Nanobody mutations at the interface with an HxlR-type protein

Target, HTH hxlR-type domain-containing protein: MFKFRGNEYPCCASLTMGIIGGKWKTVILFHLMEKTLRYSELRKEMPTVTERTLSLQLKALEEDGLIKRKVYTSKPPLKVEYSLTDFGKTLIPLIRSIVDWGDLVVEKYT

Starting nanobody, numbered sequentially: QVQLVETGGGLVQPGGSLRLSCTASGFSIRIYIMTWYRQAPGKQRELVAVIGTSNSATNYTDSVRGRFTISRDNTKNMVYLQMNSLKPEDTAVYYCNVPGLDSWGQGTQVTVSS

All structures and outcomes described here come from computation, not from laboratory measurement.

1. The first design makes G52→L in CDR2 of the starting nanobody, where the glycine grazes target D103 and V106. It is predicted to bind far worse. No reliable pose emerges, but a plausible reason is that leucine needs more room than this close approach to the target helix allows.

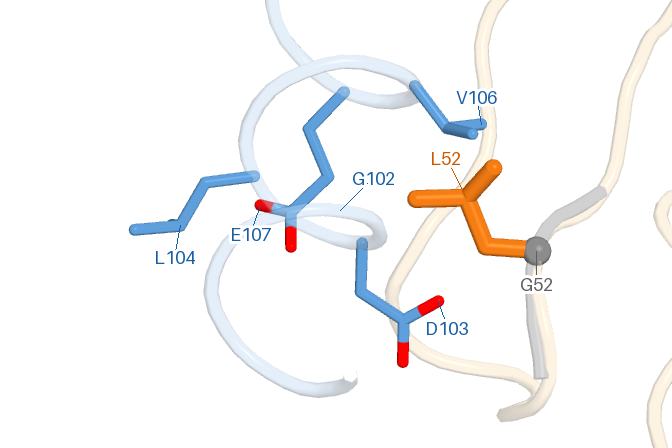
G52→L overlaid on the earlier pose, with the old residue in gray, the new one in orange and target residues, including D103 and V106, in blue. Only one of the repeated predictions is pictured each time, with dashes for its possible hydrogen bonds; some don't hold up in repeat predictions, and the text doesn't count them.

2. V50→I enlarges a CDR2 side chain that rests against target V106. The prediction is essentially unchanged, and the starting nanobody remains the running best. I50 keeps that contact, as suits a similar branched hydrophobic residue, and binder Y32 picks up packing against target P47.

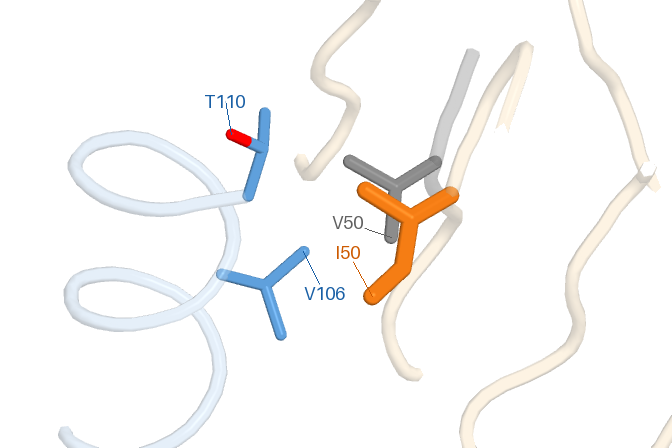
V50→I beside target V106 and T110.

3. In CDR3, G100→I replaces a glycine that only brushes target T48. The design comes out about level in the prediction and is not kept. I100 lies against target P47, so there appears to be room for a side chain here, though the added contact brings no clear benefit.

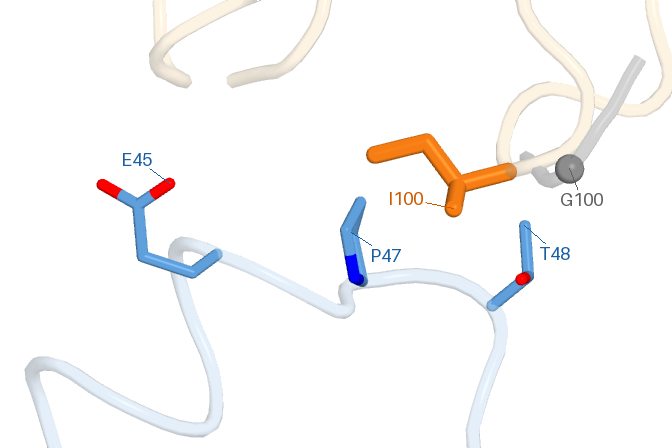
G100→I near target E45, P47 and T48, with the old binder overlaid on the new pose.

4. This design pairs G26→D in CDR1 with L101→T in CDR3. G26 lightly touches target K44, while L101 packs against target P47 and T48. The modelled interaction holds steady, and neither mutation is retained. D26 forms no salt bridge with K44, and T101 only skims T48, suggesting that the leucine's packing is dispensable in this combination.

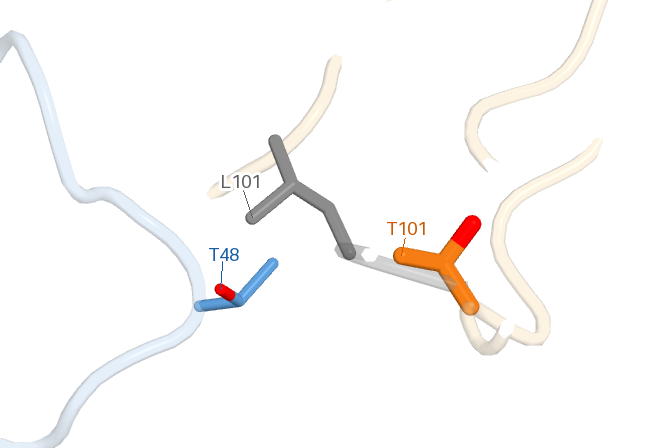
L101→T beside target T48, with the old binder overlaid on the new pose.

5. F27→K, R30→I and N59→Y are made together. Binder F27 rests on target P47, and R30 forms a hydrogen bond to target H31 and a salt bridge with E34. Binder N59 hydrogen-bonds to the backbone of target E107 and contacts T110. The design comes out far behind in the prediction, with no dependable pose. Loss of the salt bridge or disruption of either neighboring patch could be responsible.

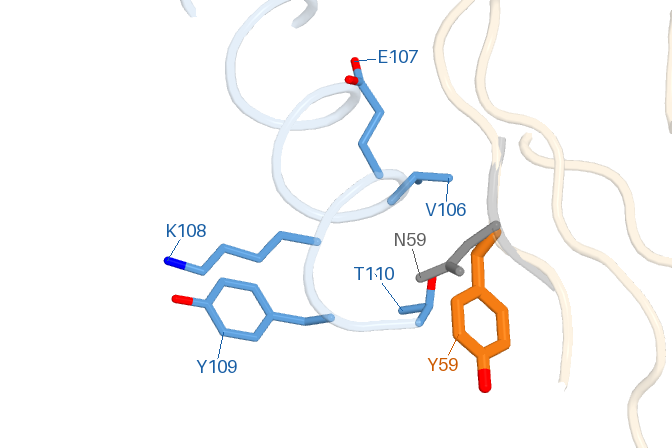
N59→Y overlaid on the earlier pose, alongside target V106 through T110.

6. F27→V, I33→Y and G100→H alter residues that meet target P47, V106 and, marginally, T48, respectively. Together they are predicted to destabilize the complex severely. The binder cannot be placed with confidence. Valine may cover the proline poorly, or the new rings may crowd the interface, but the effects cannot be separated.

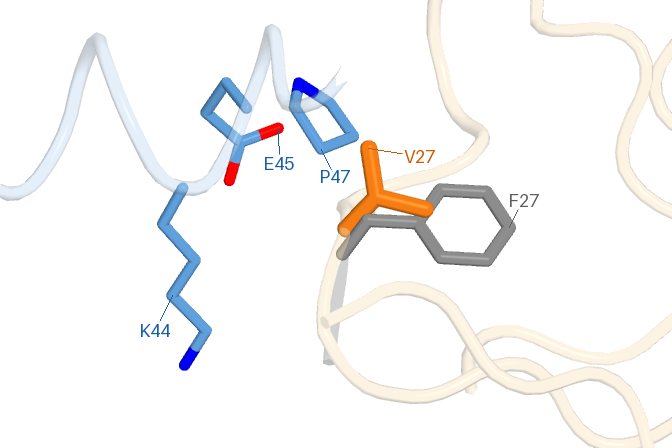
F27→V near target K44, E45 and P47.

7. The next design combines Y32→R, T58→I and G100→R. Binder Y32 hydrogen-bonds to the backbone of target E45, while T58 grazes target V106 and E107, and G100 grazes target T48. The modelled interaction gets much weaker, and the pose is uncertain. The long, charged arginines may be hard to accommodate around target P47, although T58→I could also contribute.

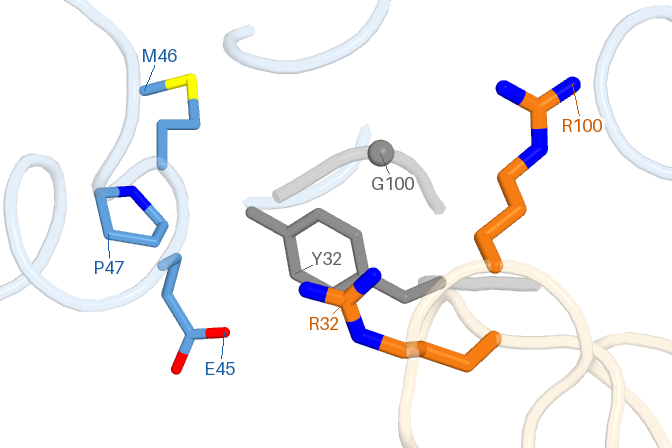
Y32→R and G100→R with target E45, M46 and P47.

8. V50→M puts a longer, flexible side chain in place of the valine lying against target V106. Predicted binding is about the same, so valine stays. M50 makes only glancing contact with target V106, Y109 and T110. Taken with V50→I, this suggests a position that tolerates several hydrophobic shapes.

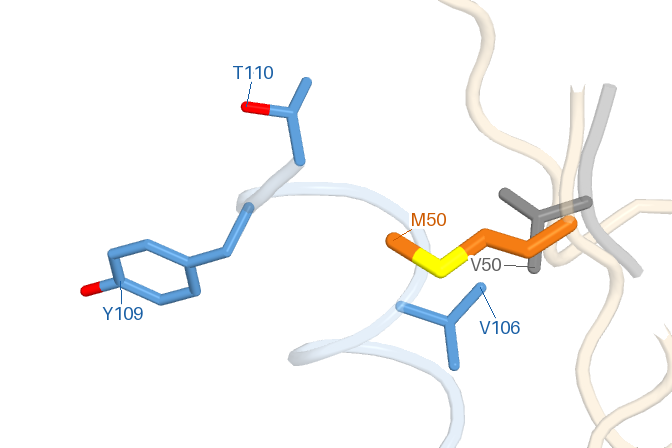
V50→M beside target V106, Y109 and T110.

9. Y32→T, I33→R and S54→N change, respectively, the tyrosine bonded to the backbone of target E45, the isoleucine against target V106 and a serine just reaching target D103. The design is predicted to bind far worse and yields no trustworthy pose. Threonine is probably too short to replace tyrosine, and arginine puts charge against a nonpolar residue, but neither is tested alone.

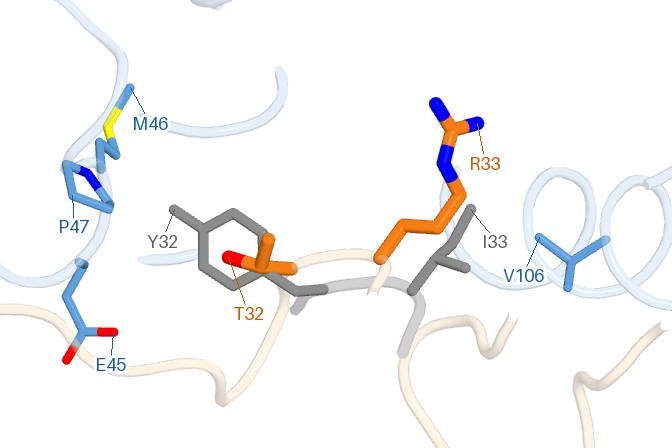
Y32→T and I33→R with target E45, M46, P47 and V106.

10. G26→N introduces a neutral amide where glycine brushes target K44. The prediction hardly moves, and the mutation is dropped. N26 has no persistent contact with the target, which probably explains the lack of effect.

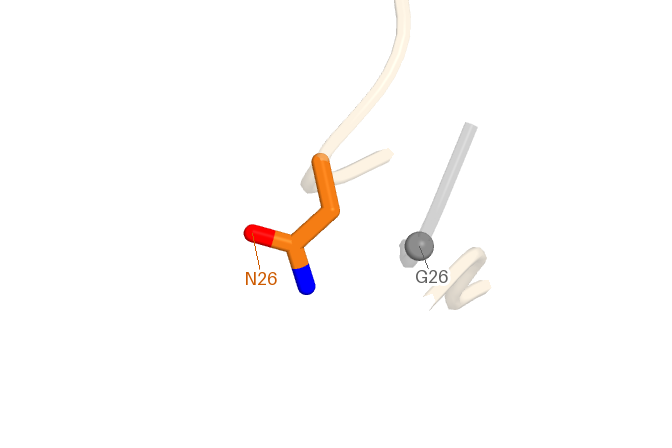
G26→N, with no target residue close enough to draw.

11. I29→F changes a CDR1 residue with no steady target contact, and L101→S shortens the leucine against target P47 and T48. The pair comes out far behind the starting nanobody in the prediction, without a reliable pose. Because threonine is tolerated at binder position 101 in design 4, distortion of CDR1 by phenylalanine is plausible, though serine may also be at fault.

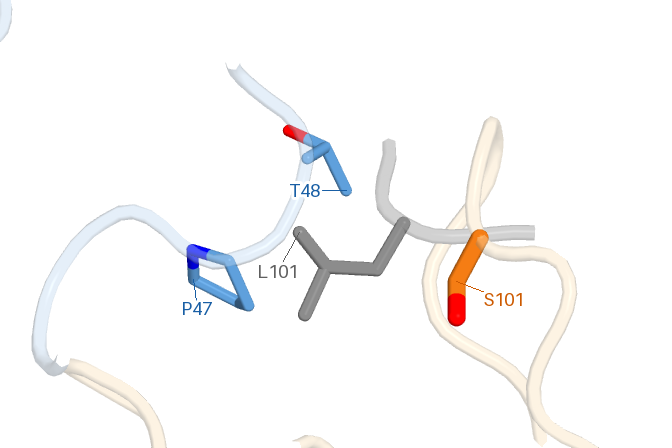
L101→S beside target P47 and T48.

12. I31→Y and T53→F add aromatic rings to CDR1 and CDR2. Binder I31 packs against target F30 and H31. Binder T53 contacts target V99 and D103, hydrogen-bonding to the latter through both backbone and side chain. The modelled interaction gets stronger, and this design becomes the running best. Y31 keeps the earlier contacts and adds packing and a hydrogen bond with target E34. F53 loses the side-chain bond but keeps the backbone one and lies against target F30 and V99, while the backbone of binder S54 also bonds to D103. Fuller coverage of the hydrophobic surface around target F30 probably helps, though neither mutation can be credited alone.

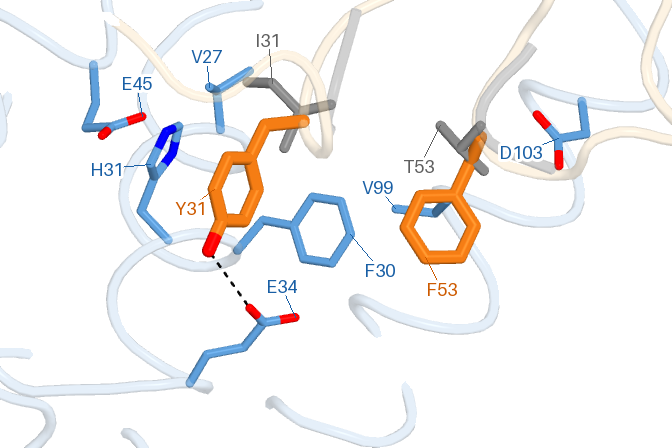
I31→Y and T53→F among target residues including F30, H31, E34, V99 and D103.

13. On the new running best, Y32→W replaces a tyrosine that contacts target H31 and E45 and hydrogen-bonds to the E45 backbone. Predicted binding is similar, and the design is not adopted. W32 lies against target W24, V27, H31 and M46, and binder L101 gains packing with target P47. The broader nonpolar contact may only offset the lost hydrogen bond.

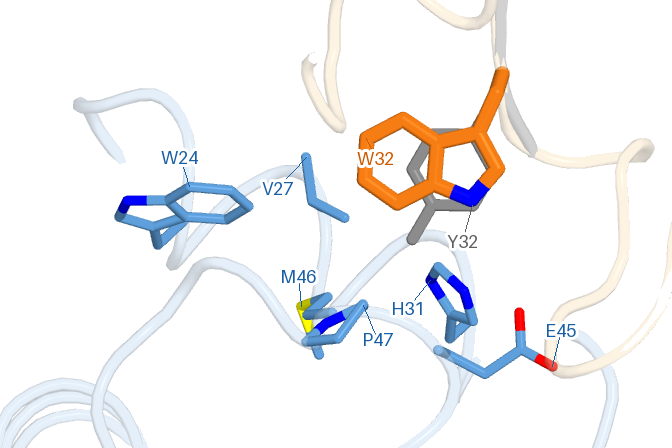
Y32→W with target W24, V27, H31 and E45 through P47.

14. G26→D, R30→K and Y32→W are combined in CDR1. Beforehand, G26 skims target K44, R30 packs and forms a salt bridge with target E34, and Y32 meets target H31 and E45. The design comes out ahead in the prediction, and all three mutations are carried forward. D26 forms a salt bridge with K44, and W32 again meets target W24, V27, H31 and M46. K30 only grazes E34, to which binder Y31 loses its hydrogen bond. The new charge pair may help, but designs 4 and 13 show no gain with D26 or W32, so the benefit may depend on the combination or on K30.

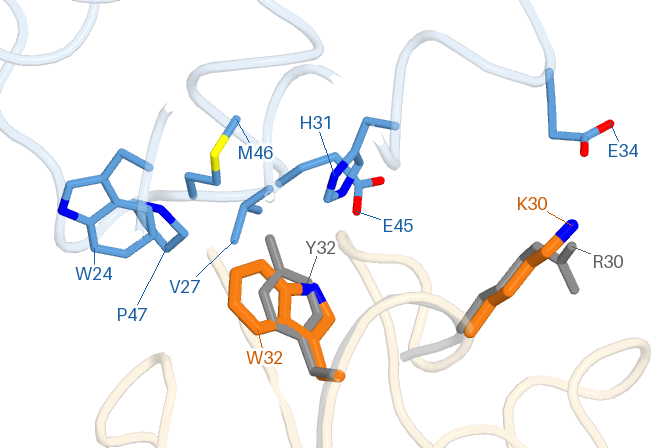
Y32→W and R30→K among target residues including W24, V27, H31, E34 and M46.

15. D102→E lengthens an acidic CDR3 residue that has no lasting contact with the target. The mutation is predicted to stabilize the complex and joins the running best. E102 has no steady target partner either, so its own contacts do not explain the gain. The effect may be indirect: binder F27 and W32 now pack against target P47, and W32 hydrogen-bonds to the backbone of target E45.

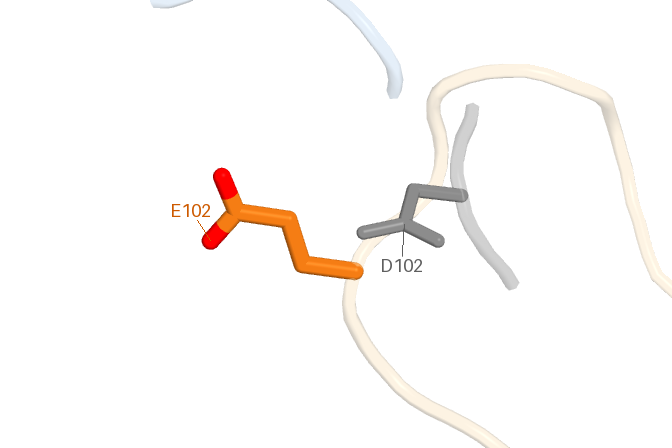
D102→E, with no target residue near enough to show.

16. D26→G and W32→Y restore two starting residues. In the running best, D26 now only brushes target K44 and E45. Binder W32 contacts target W24, V27, H31, M46, P47 and T48 and bonds to the E45 backbone. The design is predicted to bind worse and is set aside. G26 grazes K44, and Y32 hydrogen-bonds to H31 and the E45 backbone but lacks the wider packing. Binder V98 also loses its packing with T48. Reduced nonpolar contact is a likely cause, although the two reversions are not separated.

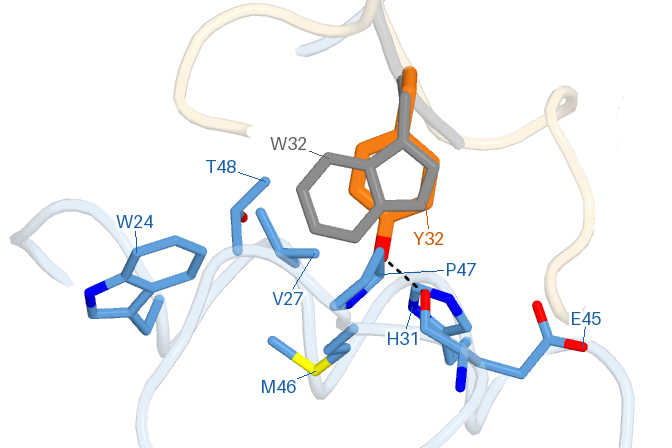
W32→Y with target W24, V27, H31 and E45 through T48.

Design 15 is the best overall and is predicted to bind far better than the starting nanobody, with a confidently modelled interface. It carries G26→D, R30→K, I31→Y, Y32→W, T53→F and D102→E.

Final sequence: QVQLVETGGGLVQPGGSLRLSCTASDFSIKYWIMTWYRQAPGKQRELVAVIGFSNSATNYTDSVRGRFTISRDNTKNMVYLQMNSLKPEDTAVYYCNVPGLESWGQGTQVTVSS

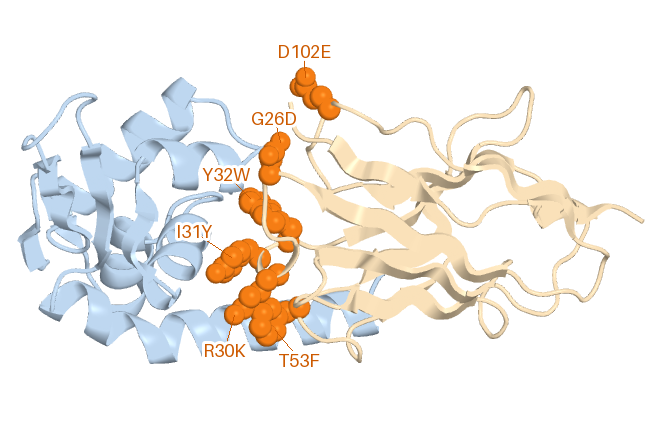
The final complex, with the target in pale blue, the binder in pale orange and side chains that differ from the start as orange spheres.

The predictions favor an aromatic center on the binder: Y31 against target F30, H31 and E34, F53 against target F30 and V99, and W32 among target W24, V27, H31 and M46 through T48. Around it, the best design places a basic residue at position 30 opposite target E34, and hydrophobic side chains at 33 and 50 against target V106 and at 2, 27 and 101 against target P47. Hydrogen bonds join binder S28 and W32 to target E45, the binder backbone at 53 and 54 to target D103, and binder N59 to the target backbone around E107. Binder D26, K30 and W32 are favored as a set, and E102 apparently acts indirectly.

The predictions argue most directly against bulk at binder position 52, where leucine is strongly disfavored relative to glycine. They also disfavor combinations that replace binder F27 or I33, put arginine or threonine at 32, or pair I29→F with L101→S, although the individual causes are unresolved. The larger aliphatic side chains tried at 50 and 100 bring no predicted advantage.